# Nanobody substitutions against a cold shock domain-containing protein

The target is a cold shock domain-containing protein from Anaerolineae.

Target sequence: MGQRYRSTVKWFSNLKGYGFLNPISDGGRDIIIHQREVRRDRPDEYVQFHEGDRVEFTLTETDKGLRALEVQRV

Starting nanobody, numbered sequentially along the chain: QVQLVESGGGLVQAGASLRLSCAASGSIDDSPINIFGWYRQAPGKQRELVAAIVDGDGYTNYADSVKGRFTISRDRAKNMVYLQMNSLKPEDTAVYYCNFAELTPRSERESWGQGTQVTVSS

This is the structural model for those sequences.
């Protein structure tokens, strides 16, 4: 259980299952959001996102940049 | 600047299987997200996603109409993307396109193949 952060969806391709969240702090980095990391009750559930949606998540750093884990809409 | 060439299309009977291949060449930029996909377009219809696979982590996504019948796969050593199509139906008749997408916070850059025809007769 890592620290939880909140941000908003910058954009998300529901077709491709990938997008970005706005940085959590002024001057910060955009955060990768991927359908694989979305918290869901059923493994076949597809959670859609749209620009401006509010989300809560754990942050991790990868070789591709910041990535959101355990993503929930709030 | 990735170049994509599809092959493996043809005319088959309903219930048959086909395997489409997509040969990728050129250099891939170091983008945060790189995705290979198969799309299809039937006459008079919009192009639709069939299957996508994220390069690197292997996450896959499928259109509802093909789940359980089609499988996308990636062979990084041969730089190939495949679409195994089982239990084909006349409704699967379309031109199938290979796609490569590079996603950044500000943009999406796509490359498309020229397509391969799949025709499924009853």
């Amino acid at each position: 259980m890592g620290q939880r952060y909140r941000s908003t969806v910058k954009w998300f391709s529901n077709l491709k299952g990938y997008g970005f969240l706005n940085p959590i702090s002024d001057g910060g980095r955009d955060i990768i959001i991927h359908q694989r990391e979305v918290r869901r009750d059923r493994p076949d559930e597809y959670v859609q996102f749209h620009e401006g949606d509010r989300v809560e998540f754990t942050l991790t750093e990868t070789d591709k940049g910041l990535r959101a884990l355990e993503v929930q809409r709030v | 600047q990735v170049q994509l060439v599809e092959s493996g299309g043809g005319l088959v009977q309903a219930g048959a299987s086909l395997r489409l291949s997509c040969a990728a060449s050129g250099s891939i930029d170091d983008s945060p997200i790189n995705i290979f996909g198969w799309y299809r377009q039937a006459p008079g219809k919009q192009r639709e996603l069939v299957a996508a696979i994220v390069d690197g982590d292997g996450y896959t996504n499928y259109a509802d109409s093909v789940k359980g019948r089609f499988t996308i796969s990636r062979d990084r050593a041969k730089n190939m993307v495949y679409l195994q199509m089982n239990s084909l139906k006349p409704e699967d008749t379309a031109v199938y396109y290979c796609n490569f997408a590079e996603l950044t916070p500000r943009s999406e850059r796509e490359s498309w193949g020229q397509g391969t025809q799949v025709t499924v007769s009853s």

Every structure and binding effect described here is a computational prediction, not a measurement.

## Around target Phe20 and Tyr18

Q: Binder Thr104, in CDR3, only brushes target Trp11 and Phe20. Is the Thr104→Ser mutant predicted to bind less well than the reference (the best design so far, here the starting one)?

A: No, about as well. Serine makes the same faint contacts, so threonine's methyl group seems to contribute little. The reference is unchanged.

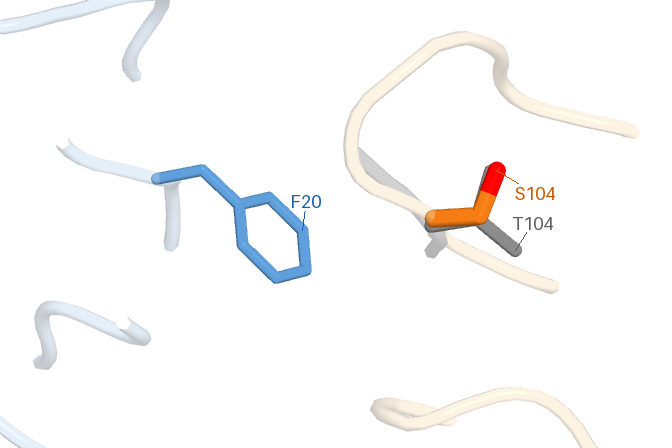
Thr104→Ser near target Phe20, with the old side chain gray, the new one orange and target residues blue. Dashes in these pictures mark polar contacts in a single prediction; only those that persist from model to model count as bonds in the text.

Q: Binder Val54, in CDR2, rests against target Tyr18. With Val54→Tyr, would predicted binding suffer?

A: No, it would hold steady, and valine stays. The new ring also lies against Tyr18, and binder Leu103 gains contact there. However, binder Asp57 loses its hydrogen bond to Tyr18, and binder Ile35 and Leu49 lose touch with target Lys16 and Leu15, respectively. Gains and losses may cancel.

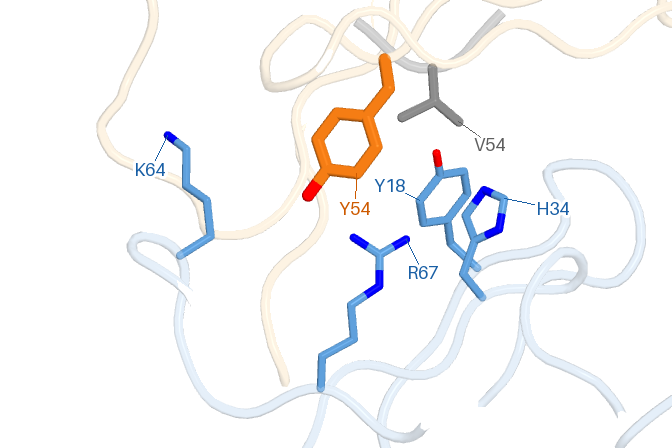
Val54→Tyr with target Tyr18, His34, Lys64 and Arg67.

Q: Binder Ile35, in CDR1, sits against target Lys16 and Tyr18. How should the Ile35→Arg mutant rank in predicted binding?

A: Below the reference, so isoleucine stays. The mutant cannot be placed on the target with confidence. A long, positive side chain probably fits poorly beside the positive Lys16.

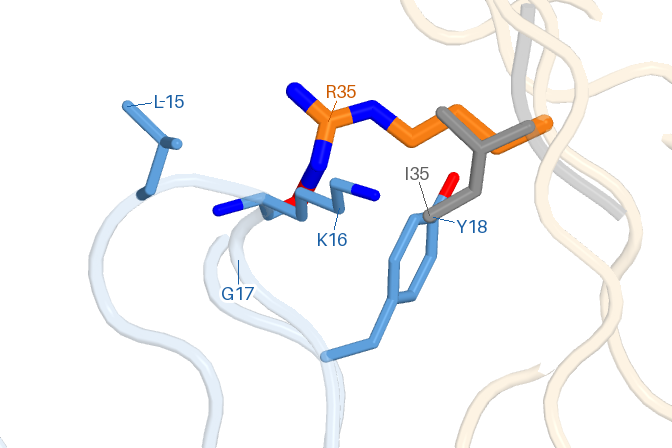
Ile35→Arg with target Leu15, Lys16 and Tyr18.

Q: Binder Asp57, in CDR2, hydrogen-bonds to target Tyr18 and forms a salt bridge with target Arg67. Would Asp57→Glu be a predicted gain or loss for binding?

A: Neither one, and aspartate stays. Glutamate keeps the salt bridge but gives up the hydrogen bond and nears the like charge of target Asp63. Elsewhere, binder Leu103 reaches Tyr18 and binder Thr104 gains a backbone hydrogen bond to target Trp11, while binder Asn61 loses its bond to the backbone of target Leu15. The trade appears even.

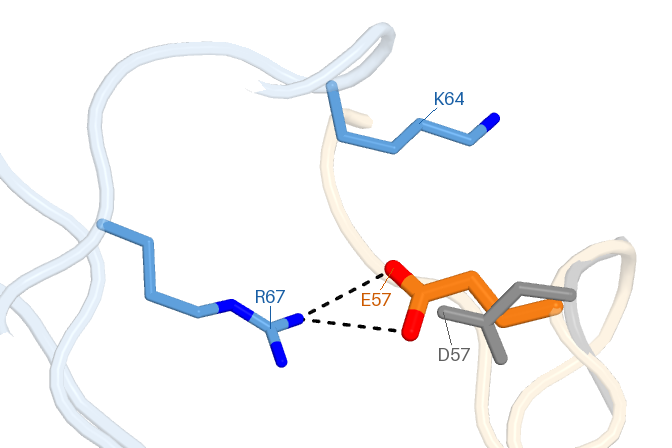
Asp57→Glu with target Lys64 and Arg67, the old binder laid onto the new pose.

Q: Binder Pro105, in CDR3, makes a backbone hydrogen bond to target Trp11 and nestles against target Phe20 and Asp30. Is the Pro105→Asn mutant expected to bind less well than the reference?

A: Yes, less well, and proline is kept. No reliable complex emerges. Proline restrains the backbone and offers a nonpolar ring to Phe20, and asparagine plausibly fails at both jobs.

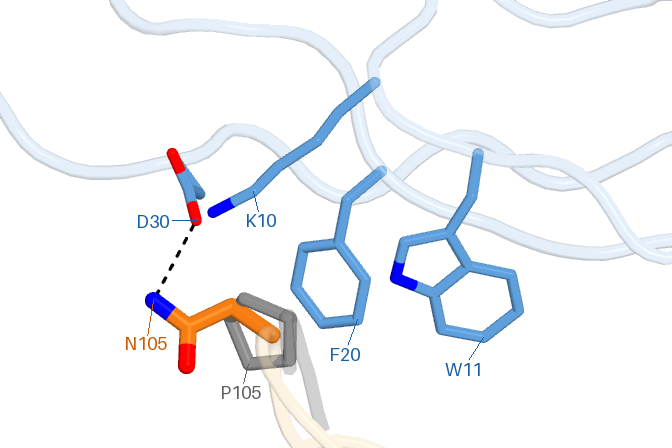
Pro105→Asn with target Lys10, Trp11, Phe20 and Asp30.

Q: Binder Val54 makes nonpolar contact with target Tyr18. With Val54→Asp, would predicted binding suffer?

A: No, it would improve, and this mutant becomes the reference. Aspartate keeps the contact and takes over from binder Asp57 in hydrogen-bonding to Tyr18, while Asp57 gains a salt bridge with target Arg36. A short, negative hydrogen-bond acceptor seems to suit this spot better than the bulk of tyrosine.

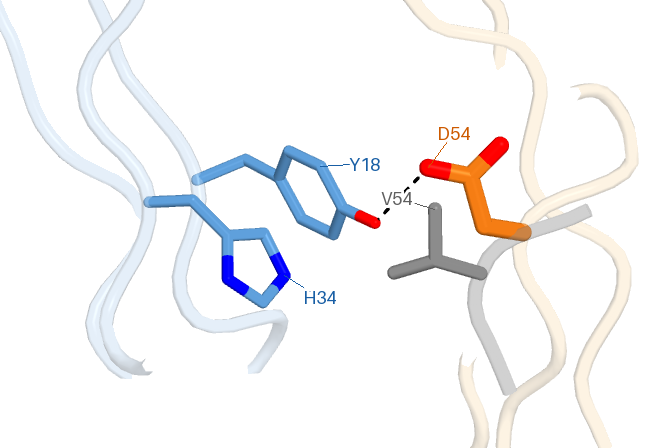
Val54→Asp with target Tyr18 and His34.

## Around target Trp11, Arg36 and Lys16

Q: In the reference, binder Leu103 of CDR3 touches both target Trp11 and Tyr18. Where should the Leu103→Glu mutant rank in predicted binding?

A: Below the reference, so it is set aside. Its position on the target is uncertain. Putting a carboxylate against two aromatic rings likely strips water from the charge while giving up leucine's hydrophobic contact.

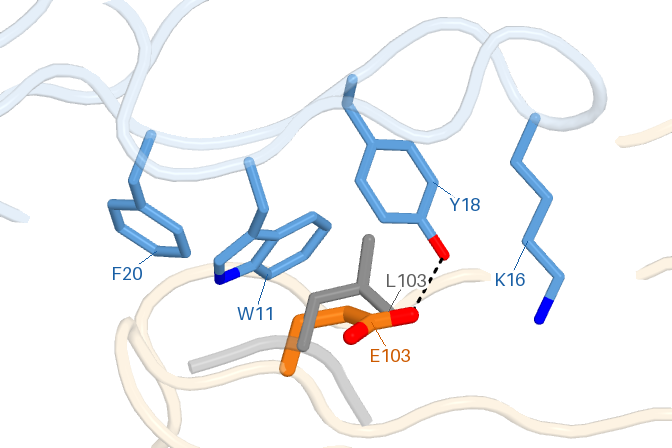
Leu103→Glu with target Trp11, Lys16, Tyr18 and Phe20.

Q: Binder Tyr59, in CDR2, lies against target Arg36. Would Tyr59→Leu be a predicted gain or loss for binding?

A: A loss, so tyrosine stays. Leucine still touches Arg36, but binder Ile35 loses contact with target Lys16. An aromatic ring can attract arginine's flat, positive group as leucine cannot, which may account for the difference.

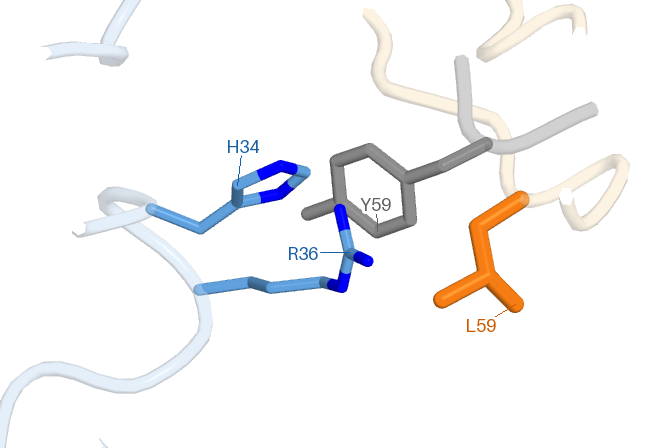
Tyr59→Leu with target His34 and Arg36.

Q: Binder Thr104 now makes a backbone hydrogen bond to target Trp11. In this setting, is the Thr104→Ser mutant predicted to bind less well than the reference?

A: No, about as well, and threonine is retained. Serine only grazes Trp11 and target Phe20, without the hydrogen bond, which suggests that this bond is not essential.

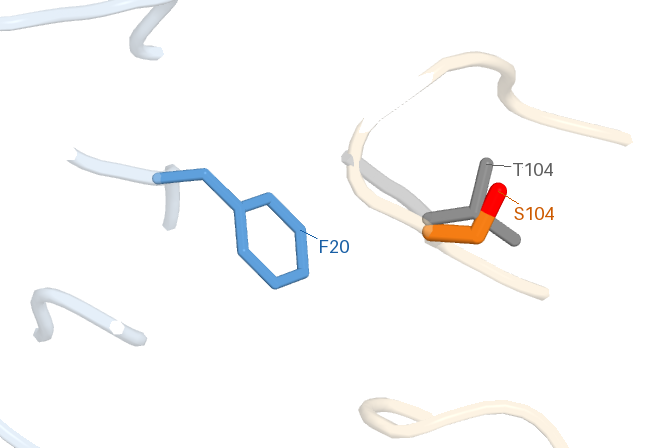
Thr104→Ser near target Phe20.

Q: Binder Glu110, in CDR3, forms a salt bridge with target Lys16. With Glu110→Gln, would computed binding suffer?

A: Yes, it would, and glutamate stays. The modelling settles on no dependable arrangement. Glutamine is nearly the same size but neutral, so the charge pairing with Lys16 is probably what matters.

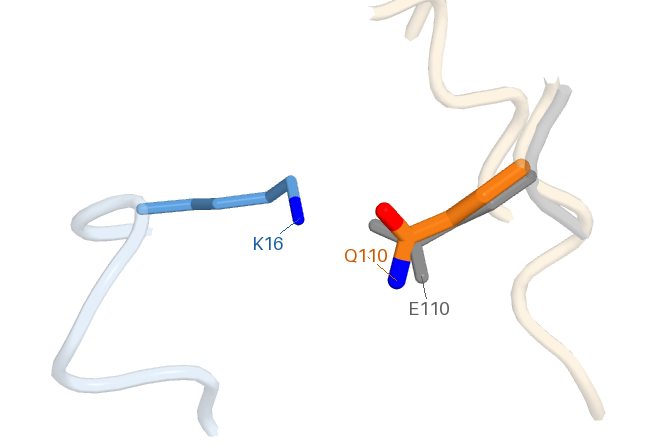
Glu110→Gln with target Lys16.

Q: Binder Leu103 spans target Trp11 and Tyr18. How should the Leu103→Tyr mutant rank in predicted binding?

A: Below the reference, which keeps its leucine. This mutant also lacks a trustworthy placement. Although aromatic rings often pair well, tyrosine may be too large and rigid for this space.

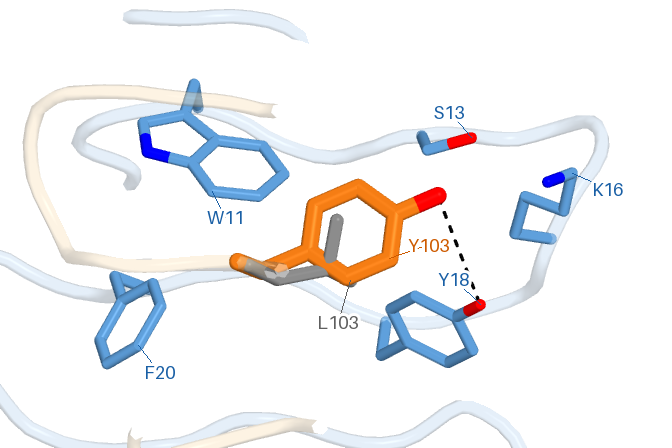
Leu103→Tyr with target Trp11, Ser13, Lys16, Tyr18 and Phe20.

## CDR1 and CDR3 beside target Lys16 and Trp11

Q: Binder Ile35 leans on target Lys16 and Tyr18. Would Ile35→Leu be a predicted gain or loss for binding?

A: A gain, and this mutant, which also carries Asp54, is the new reference. Leucine touches the same two residues, so the contacts do not explain the result. Unlike arginine it remains nonpolar, and branching one carbon farther out may let it fit more comfortably than isoleucine.

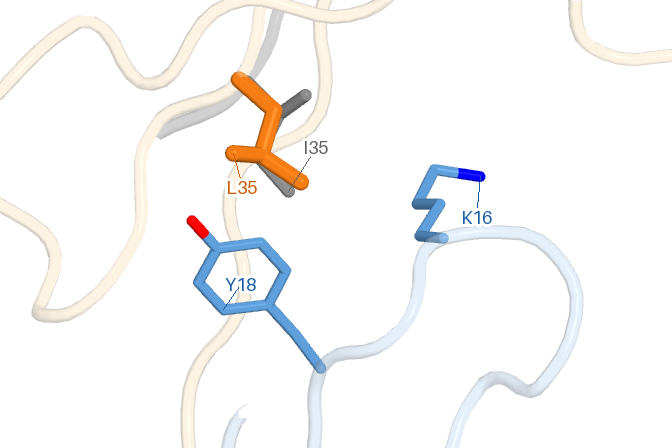
Ile35→Leu with target Lys16 and Tyr18.

Q: Binder Leu103 still contacts target Trp11 and Tyr18. Is the Leu103→Ile mutant expected to bind less well than the reference?

A: Yes, far less well, so leucine stays. Isoleucine reaches both rings, but two hydrogen bonds vanish: binder Asp54 to Tyr18, and the backbone bond of binder Thr104 to Trp11. Branching next to the backbone may shift the loop and its neighbors. Together with glutamate and tyrosine, this suggests that the site needs leucine's shape as well as its nonpolar character.

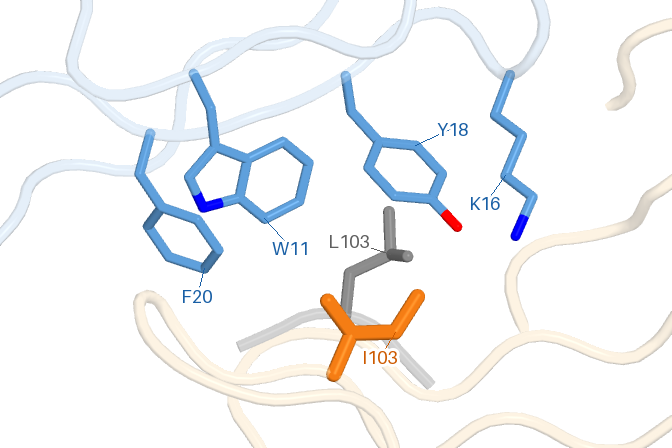
Leu103→Ile with target Trp11, Lys16, Tyr18 and Phe20.

Q: Binder Ser107, in CDR3, has only marginal contact with target Trp11. With Ser107→Gly, would predicted binding suffer?

A: No, it would improve, and the substitution joins Leu35 and Asp54 in the reference. Glycine's contact with Trp11 is just as faint, so the contacts offer no explanation. Its greater backbone freedom might ease the turn of the loop.

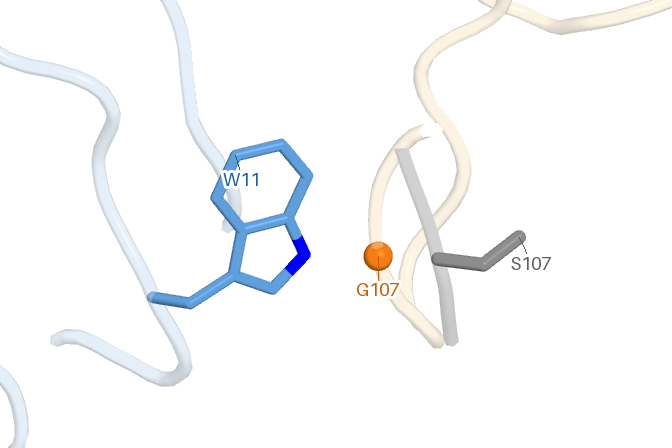
Ser107→Gly with target Trp11.

Q: Binder Asn99, in CDR3, scarcely reaches target Lys16. Where should the Asn99→Gln mutant rank in predicted binding?

A: Level with the reference, so asparagine stays. The longer amide still only skims Lys16 and apparently adds nothing useful.

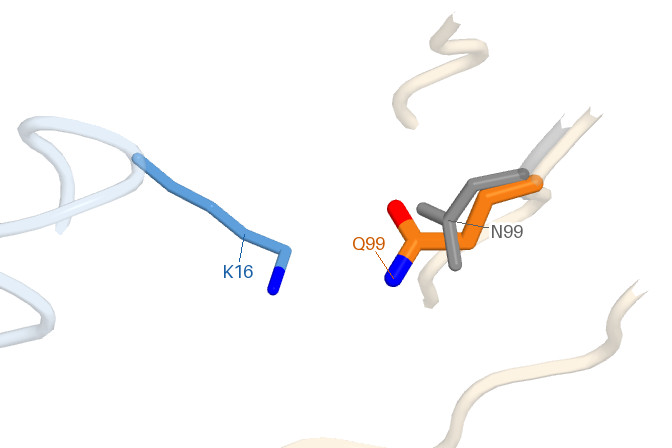
Asn99→Gln with target Lys16.

Q: Binder Glu108, in CDR3, forms a salt bridge with target Lys16. Would Glu108→Gln be a predicted gain or loss for binding?

A: Neither one, and glutamate is kept. Glutamine replaces the salt bridge with a hydrogen bond to Lys16. That may be enough while binder Glu110 is still there to balance the lysine's charge.

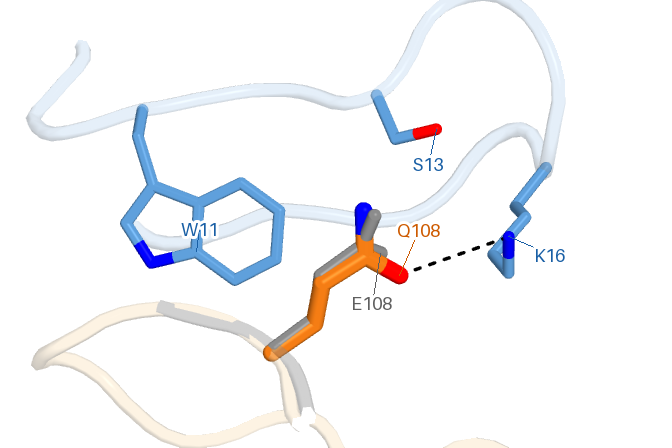
Glu108→Gln with target Trp11, Ser13 and Lys16.

## CDR2 and CDR3 at target Tyr18

Q: Binder Asp54 hydrogen-bonds to target Tyr18. Is the Asp54→Gln mutant predicted to bind less well than the reference?

A: Yes, less well, so aspartate stays. Glutamine both hydrogen-bonds to Tyr18 and rests against it, and binder framework residue Tyr39 gains contact with target Leu15, so the contacts do not account for the drop. Given that valine and tyrosine are also neutral, aspartate's advantage may lie in its charge, helped by its short reach.

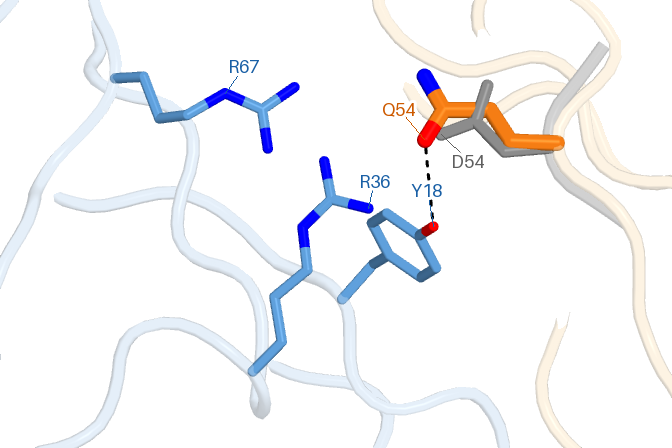
Asp54→Gln with target Tyr18, Arg36 and Arg67.

Q: Binder Leu103 remains against target Trp11 and Tyr18, now with Leu35 and Gly107 in the binder. With Leu103→Glu, would predicted binding suffer?

A: Yes, severely, and the reference stands. Once more the mutant has no convincing position on the target, probably because a charge is still a poor partner for these rings.

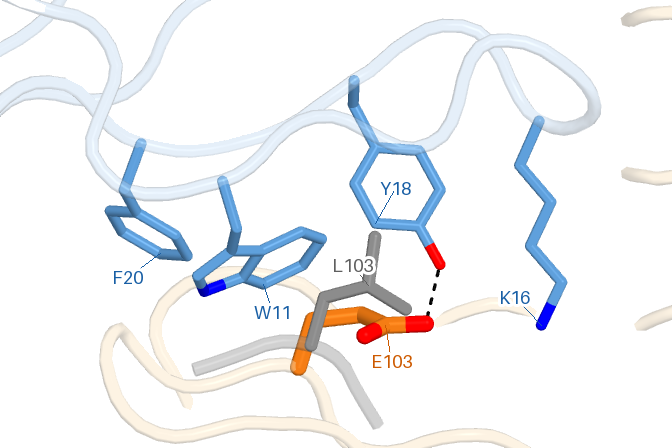
Leu103→Glu with target Trp11, Lys16, Tyr18 and Phe20.

## What this target wants from a binder

The best design is Ile35→Leu/Val54→Asp/Ser107→Gly. It is predicted to bind far better than the starting nanobody, and its interface is modelled with confidence.

Final sequence: QVQLVESGGGLVQAGASLRLSCAASGSIDDSPINLFGWYRQAPGKQRELVAAIDDGDGYTNYADSVKGRFTISRDRAKNMVYLQMNSLKPEDTAVYYCNFAELTPRGERESWGQGTQVTVSS

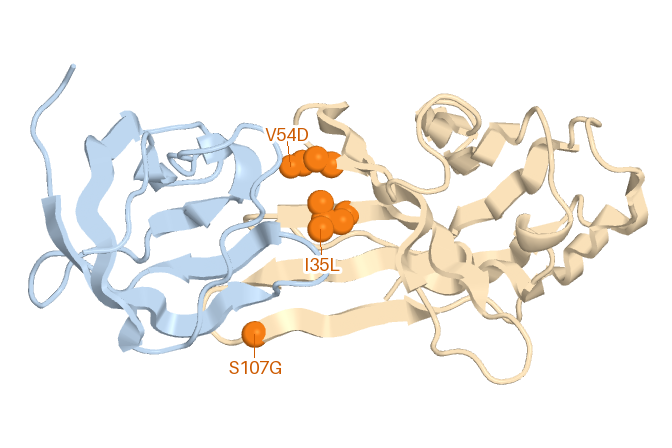
The whole final complex, with the target pale blue, the binder pale orange and the side chains that differ from the start as orange spheres.

The predictions favor well-fitted nonpolar side chains over the target's aromatic patch of Trp11, Tyr18 and Phe20. On the binder, that means leucine at 35, leucine at 103 and proline at 105. Binder Pro32 and Ile33 also cover this patch, though neither is varied here.

Around the patch, the predictions favor partners for the target's polar and positive groups: binder Glu110 for Lys16, Asp54 for the hydroxyl of Tyr18, and the Tyr59 ring for Arg36. Binder Asp57 also pairs with target Arg36, and the untested binder Asp30 with target Lys64. Glycine is preferred at binder position 107, while positions 57, 99, 104 and 108 tolerate the conservative substitutions tried.

The predictions argue against arginine at binder position 35, glutamate, tyrosine or isoleucine at 103, asparagine at 105, leucine at 59, and neutralizing Asp54 or Glu110. They also caution against assuming that similar side chains are interchangeable, since swapping isoleucine and leucine matters at both 35 and 103 even though the same target residues are touched.